Target, a NUDIX hydrolase: MKTKFEISAGGVVFKKEEGRVFVVLIAVKGGKIWTLPKGLVEKGEKLEDAALREVKEETGVTGQVIGRIDKIELWFFQTENGEKVRHHKIVYYFLIKYTGGDVEEHDWEVDDVRWFEIEEAMEMASYKKDKAILKKAYEMIKSYAESDS
Starting nanobody, numbered sequentially along the chain: EVQLVESGGGLVQPGGSLRLSCAASGVTFSVILAGWFRQAPGKGREFVATHETENGVDRTNYADSVKGRFTISRDNAGNSVYLQMNSLRAEDTAVYYCLFLANYPPGRRSIYFYWGQGTQVTVSS

Predicted structure:
Amino acid sequence: MKTKFEISAGGVVFKKEEGRVFVVLIAVKGGKIWTLPKGLVEKGEKLEDAALREVKEETGVTGQVIGRIDKIELWFFQTENGEKVRHHKIVYYFLIKYTGGDVEEHDWEVDDVRWFEIEEAMEMASYKKDKAILKKAYEMIKSYAESDS
Amino acid sequence: EVQLVESGGGLVQPGGSLRLSCAASGVTFSVILAGWFRQAPGKGREFVATHETENGVDRTNYADSVKGRFTISRDNAGNSVYLQMNSLRAEDTAVYYCLFLANYPPGRRSIYFYWGQGTQVTVSS
Repeated sequence: MKTKFEISAGGVVFKKEEGRVFVVLIAVKGGKIWTLPKGLVEKGEKLEDAALREVKEETGVTGQVIGRIDKIELWFFQTENGEKVRHHKIVYYFLIKYTGGDVEEHDWEVDDVRWFEIEEAMEMASYKKDKAILKKAYEMIKSYAESDS
Repeated sequence: EVQLVESGGGLVQPGGSLRLSCAASGVTFSVILAGWFRQAPGKGREFVATHETENGVDRTNYADSVKGRFTISRDNAGNSVYLQMNSLRAEDTAVYYCLFLANYPPGRRSIYFYWGQGTQVTVSS
């Protein structure tokens, strides 16, 4: 059984409204799975730029990278052309401050994109790894002061 | 431009050994993670091994198919990564690519992903 290897980048896009923190999740697999936006890093690409590009492509929103949240290693299986393929993926997640764009302009291959209040996002996220990333992001957001001026 | 250059591939009999090397050309990196993947004809890219140093702690990961036979290492001073391949099998025949995640240019916190042109390893009687 072969194993594919991938380096990906993605992010937690946040905004603050009336003292509340909102983040973006995407829905995949027919709307059954809610997860963080992410995708493949290209050769020679800066990881932060890959995260921003994938966020824009998948969610329709743009942002500014504030910092790196964590790195996650993933192992999973997928059927491809009738064959079971093992995937080994390393994903770098970044904290991204929302700057513009509209989640209704998301990529058509993503089933849905929504803003969730962060504690609700932690409940909605389908994967344990995504919940862990959201928790770390929330701690970073709590200490984040909006750039002044 | 940054280029990674692999070397040490070749033709070897089953049970033999090879040592692959990979170095960055013309620049100095601050390497966060180094690794190897391989691609056989008509197949996708396959994970082989990674070496990561974080806060002075080294971590290695190996694909199950190579665990116990291959060893990844890095030199202490530089941007080189190695793959010692022992007890080679026909199934190890592939083009081997090194990969780096590295801070570049020096003094910046930006992280870039690079991989090389590959070196052929052929295990055949």

Every structure and every outcome described here is a computer prediction judged at the binding interface, not a laboratory measurement.

## Trial 1: E52I and I111M

The first trial pairs E52I in CDR2 with I111M in CDR3, and the double variant scores above the starting design. Glu52 had formed a salt bridge with the target's Lys71; Ile52 gives that up and only grazes Lys71, Glu73, His88 and Ile90. Met111 keeps the backbone pairing with the target's Leu47 and the contact with its side chain, and adds Tyr92 and Phe94. The longer, flexible nonpolar side chain probably suits those aromatic rings, though the trial cannot divide the gain between the two edits. Both are carried forward in the running best.

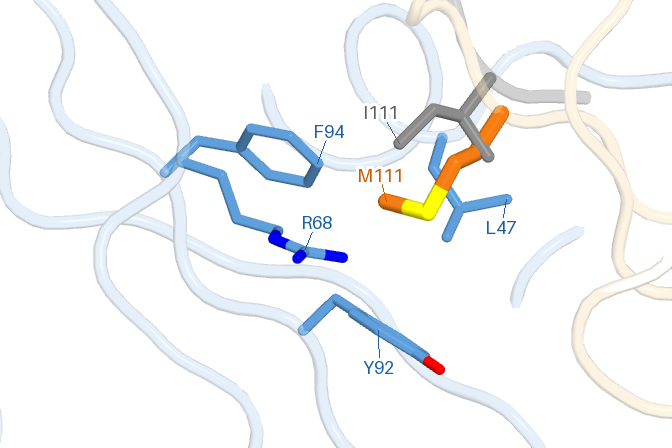
I111M in close-up, with the old side chain in gray, the new one in orange and target residues Leu47, Arg68, Tyr92 and Phe94 in blue. Throughout, dashed lines are the polar contacts of just the one model drawn; the text follows the consensus of the predictions, so the two can differ.

## Trial 2: Y112R

This trial makes one edit in CDR3, Y112R, and it scores far below the running best. Tyr112 lies against the target's Glu45 and Lys46, in a loop that carries both charges. With arginine there, the prediction no longer settles on a reliable placement for the binder, so there are no new contacts to interpret. One possible reason is that arginine's positive charge is unwelcome near Lys46. Tyr112 stays.

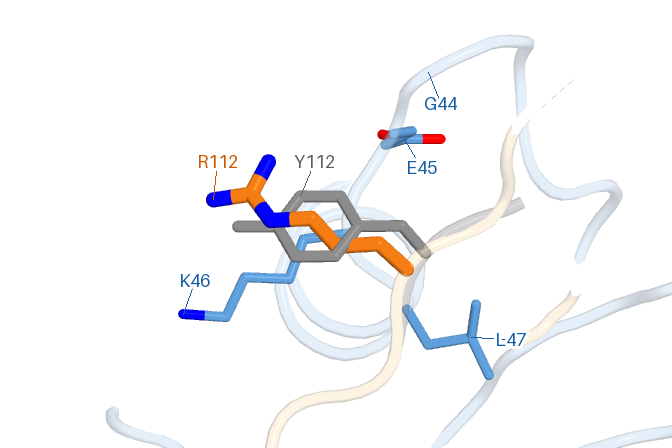
Y112R in close-up, with target residues Gly44, Glu45, Lys46 and Leu47.

## Trial 3: S110E

S110E, also in CDR3, scores level with the running best, so the serine is kept. Ser110 rests against the target's Lys46, and Glu110 does the same. A negative charge beside a lysine might be expected to help, but the model shows no salt bridge between them, which may be why the edit brings no gain.

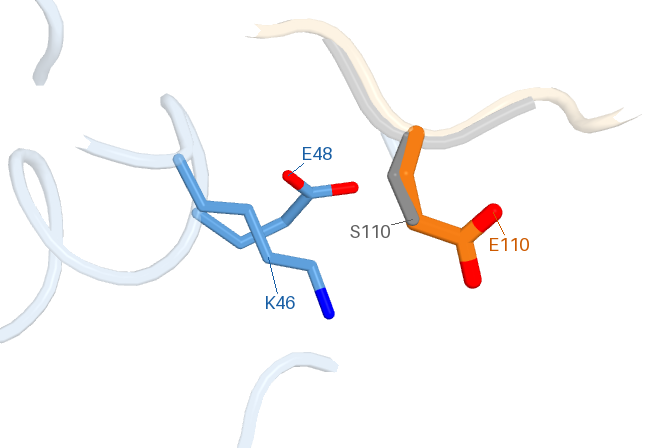
S110E in close-up, with target residues Lys46 and Glu48.

## Trial 4: I32V and I52E

Here I32V in CDR1 is combined with I52E, which puts the original glutamate back in CDR2. The pair scores below the running best. Glu52 recovers its salt bridge with the target's Lys71 but also sits close to Glu73, and that repulsion between like charges may offset the attraction. Meanwhile Val32 loses the faint contact Ile32 had with Tyr92. Either edit could be responsible for the drop, and neither is kept.

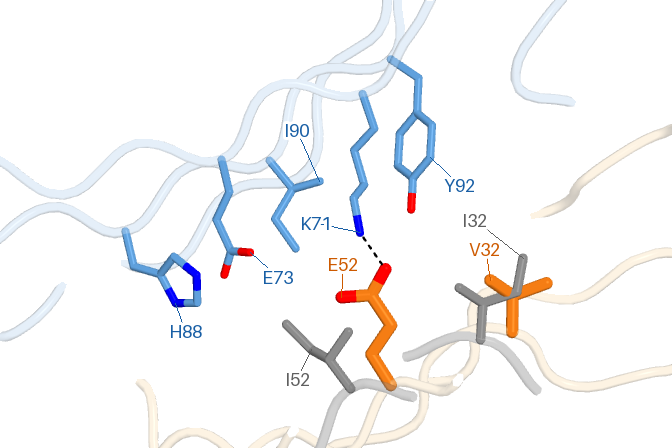
I32V and I52E in close-up, with target residues Lys71, Glu73, His88, Ile90 and Tyr92.

## Trial 5: Y112H

Y112H scores far below the running best. Tyr112's contacts with the target's Glu45 and Lys46 cannot be followed into the variant, because the predicted complex has no dependable arrangement. Histidine keeps an aromatic ring but is smaller and more polar than tyrosine, so aromaticity alone is probably not enough here. The running best keeps its tyrosine.

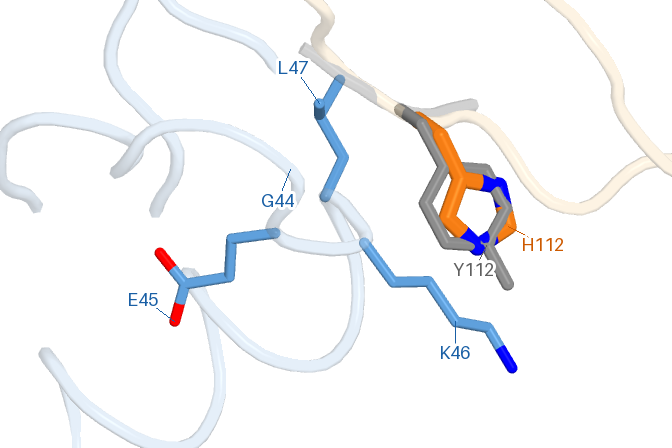
Y112H in close-up, with target residues Gly44, Glu45, Lys46 and Leu47.

## Trial 6: F113N

In CDR3, F113N scores about the same as the running best and is not adopted. Phe113 touches the target's Ile7 and Val41 and pairs backbone to backbone with Gly44 and Glu45. Asn113 keeps Val41 and the Gly44 pairing but loses the rest. Nearby, Tyr114 no longer packs against Gly44, and Trp115 drops its backbone hydrogen bond to Lys43. The contacts alone would suggest a penalty, and they do not explain why none appears.

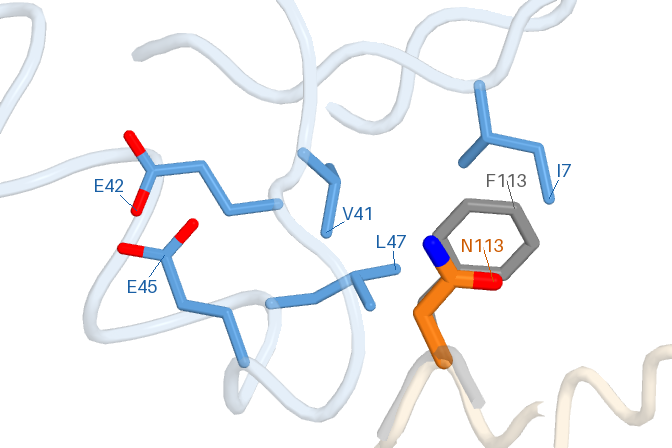
F113N in close-up, with target residues Ile7, Val41, Glu42, Glu45 and Leu47.

## Trial 7: L33E and Y112R

L33E in CDR1 joins Y112R in this trial, and the pair scores far below the running best. Leu33 packs against the target's Phe5, a greasy surface where a charged glutamate is likely to be a poor match. No trustworthy pose emerges, however, and Y112R had already scored far below on its own, so the share owed to L33E is unknown. Neither edit is kept.

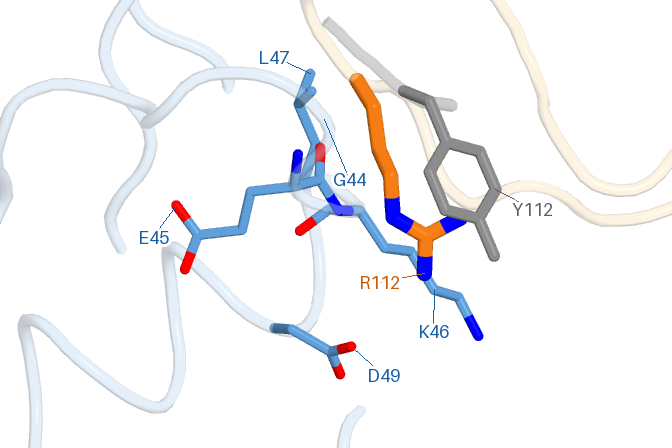
Y112R, laid onto the earlier design's pose, with target residues Gly44, Glu45, Lys46, Leu47 and Asp49.

## Trial 8: L33F

Tested alone, L33F scores far below the running best. It replaces the leucine that contacts the target's Phe5 with a larger aromatic residue, and the prediction loses confidence in how the partners fit together. Since phenylalanine is just as nonpolar, its size is the likelier problem. Leu33 remains.

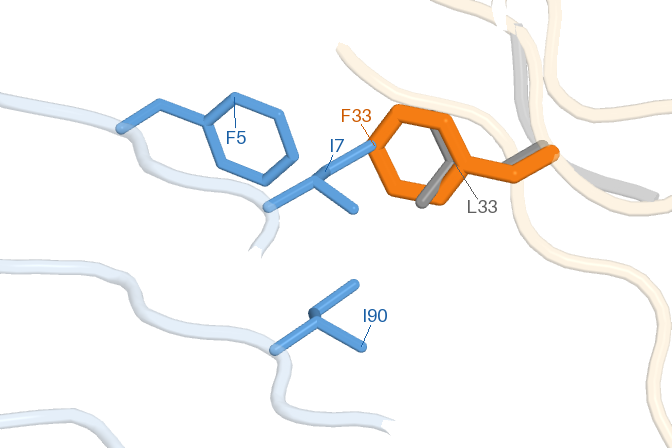
L33F in close-up, with target residues Phe5, Ile7 and Ile90.

## Trial 9: I52F and L101V

This trial joins I52F in CDR2 to L101V in CDR3, and the result scores below the running best. Phe52 makes firmer contact with the target's Lys71 and Glu73 than Ile52 did. Val101 keeps Tyr92 but loses Leu47, and Leu33 no longer packs against Phe5. Binder residue Arg59 also moves out of an unfavorable closeness to Lys71, which ought to help. Valine's shorter side chain may leave the nonpolar surface less well covered, but the two edits are not separated. Both are dropped.

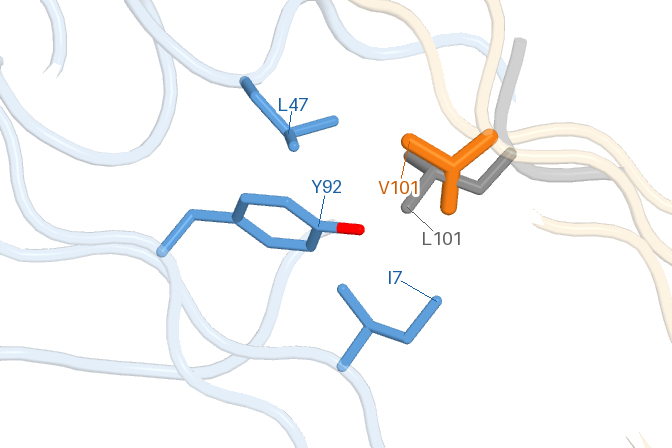
L101V in close-up, with target residues Ile7, Leu47 and Tyr92.

## Trial 10: F113L

F113L scores far above the running best and is carried forward. Leu113 keeps the contact with the target's Val41 and both backbone pairings, with Gly44 and Glu45. It gives up Ile7, but Leu33 of the binder now reaches that residue. Trp115's backbone hydrogen bond to Lys43 is lost. A plausible reading is that a smaller nonpolar side chain fits here with less crowding while still covering Val41.

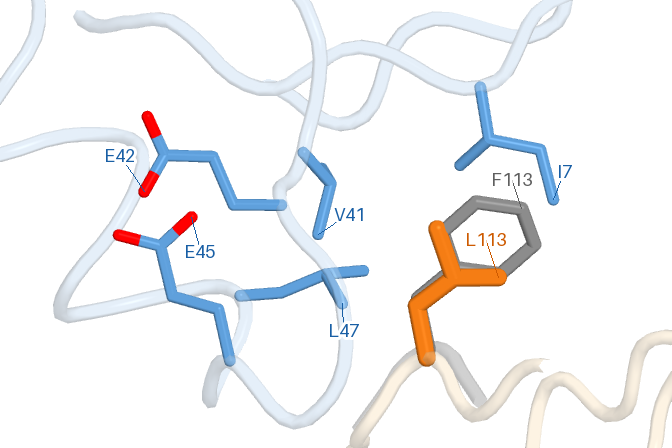
F113L in close-up, with target residues Ile7, Val41, Glu42, Glu45 and Leu47.

## Trial 11: V31I and Y112R

V31I in CDR1 and Y112R in CDR3 are made together, and the pair scores above the running best. Arg112 now has a confident position: its side chain hydrogen-bonds to the backbone of the target's Gly44 and packs against Gly44, Glu45 and Lys46. Ser110 gains a hydrogen bond to Glu48, while Met111 loses its contact with Arg68. Residue 31 has no steady target contact before or after. The contacts therefore point toward Arg112, whose long polar side chain can reach the loop, but no variant isolates it. Leu113 is now in place, unlike in the earlier tests of Y112R, and may matter too. Both edits join the running best.

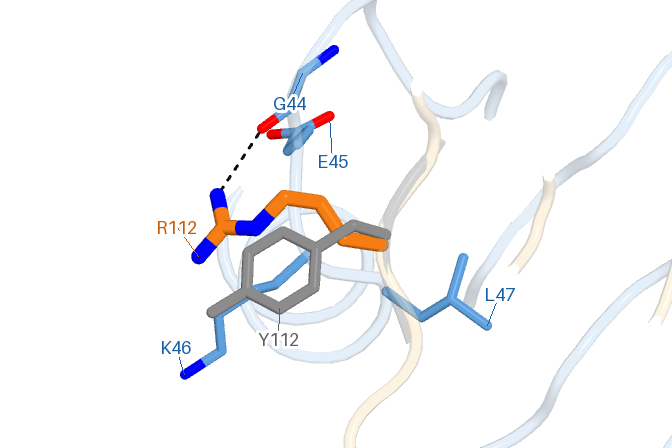
Y112R in close-up, with target residues Gly44, Glu45, Lys46 and Leu47.

## Trial 12: L101R and L113Y

With L101R and L113Y, both in CDR3, the design scores far below the running best. Leu101 packs against the target's Ile7, Leu47 and Tyr92, while Leu113 covers Val41 and pairs with the backbone of Gly44 and Glu45. The variant gives no reliable pose in which to trace either set. Arginine's charge is probably ill suited to the mostly nonpolar surface around residue 101, though the bulkier Tyr113 may contribute as well. Both leucines stay.

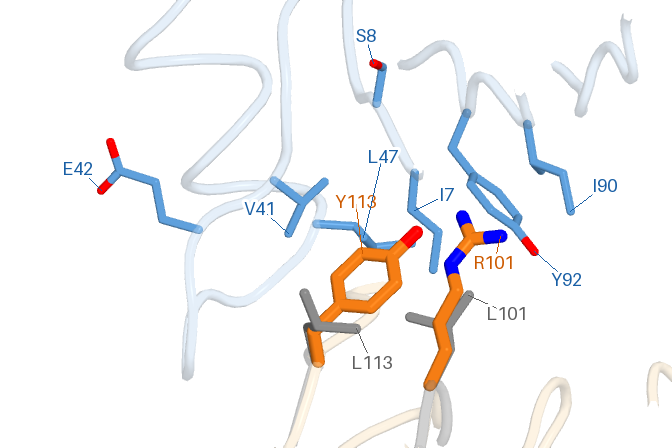
L101R and L113Y, laid onto the earlier design's pose, with target residues Ile7, Ser8, Val41, Glu42, Leu47, Ile90 and Tyr92.

## Trial 13: L33M and L101F

L33M and L101F exchange two nonpolar residues for other nonpolar ones, and together they score far below the running best. Leu33 touches the target's Phe5 and Ile7, and Leu101 touches Ile7, Leu47 and Tyr92. No confident arrangement survives the double change. Because greasiness is preserved, shape and size are the likelier culprits, but which edit does the harm is not known. Neither is adopted.

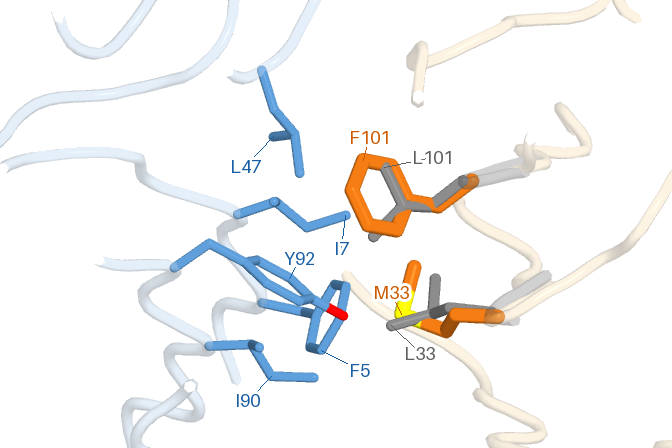
L33M and L101F in close-up, with target residues Phe5, Ile7, Leu47, Ile90 and Tyr92.

## Trial 14: L33I

L33I scores above the running best and is carried forward. Ile33 packs against the same two target residues as Leu33 did, Phe5 and Ile7. The only other change is that Asp64 of the binder loses a contact with Met1. The listed contacts do not explain the gain; a slightly better fit from isoleucine's branched shape is possible.

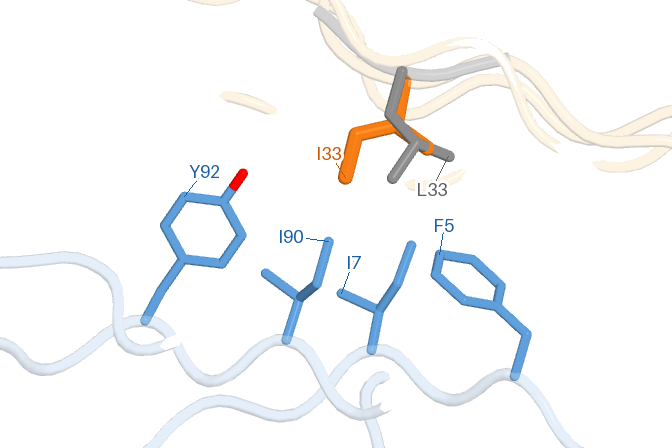
L33I in close-up, with target residues Phe5, Ile7, Ile90 and Tyr92.

## Trial 15: I33T and L113F

I33T comes together with L113F, which restores the original phenylalanine, and the pair scores far below the running best. Thr33 holds on to the target's Phe5 but loses Ile7. Phe113 regains Ile7 and keeps Val41 and both backbone pairings. Met111 picks up Arg68, while Arg112 loses Glu45. So large a drop is not obvious from these contacts, though threonine's polar group may sit poorly against a greasy patch. Both edits are rejected.

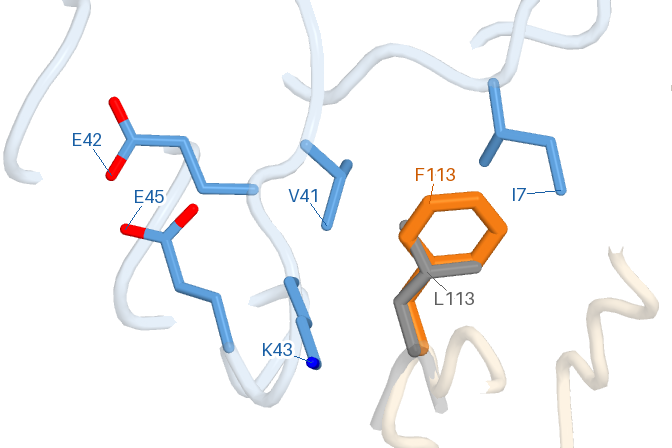
L113F in close-up, with target residues Ile7, Val41, Glu42, Lys43 and Glu45.

## The final design

The overall best is the design from trial 14, which carries V31I, L33I, E52I, I111M, Y112R and F113L. It scores far above the starting nanobody, and its predicted interface is confident.

Final nanobody: EVQLVESGGGLVQPGGSLRLSCAASGVTFSIIIAGWFRQAPGKGREFVATHITENGVDRTNYADSVKGRFTISRDNAGNSVYLQMNSLRAEDTAVYYCLFLANYPPGRRSMRLYWGQGTQVTVSS

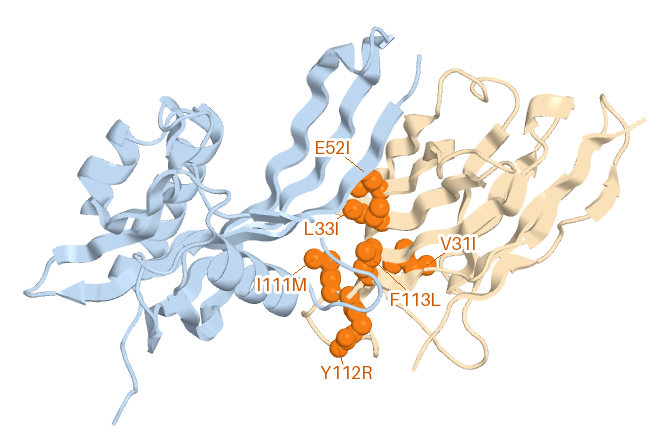
The whole final complex, with the target in pale blue, the binder in pale orange and the side chains that differ from the start as orange spheres.

## What this target wants from a binder

The predictions favor a compact nonpolar core. Position 33 faces the target's Phe5 and Ile7 and does best with isoleucine, then leucine; phenylalanine fails there alone, and glutamate, methionine and threonine fail in combinations. Leucine at 101 covers Ile7, Leu47 and Tyr92, and no replacement tried there helps, though each came with another edit. Position 113 favors leucine beside Val41, with asparagine and phenylalanine about equal behind it. Methionine at 111 serves Leu47 and Tyr92, but it was tested only alongside E52I.

Around the charged loop from Gly44 to Lys46, context matters. Arginine at 112 is favored only in the later design, with Leu113 and Ile31 present; the same edit scored far below before them. At 52, isoleucine appears in the better designs, while glutamate and phenylalanine accompany lower scores, always with a second edit.

Charge is better placed at the edges, where the final model pairs the binder's Glu54 with Lys71, Arg59 with Glu73 and Asp64 with Arg86, although none of these three positions was varied. What to avoid, on these predictions, is charge or extra bulk against the greasy patch formed by Phe5, Ile7, Leu47 and Tyr92.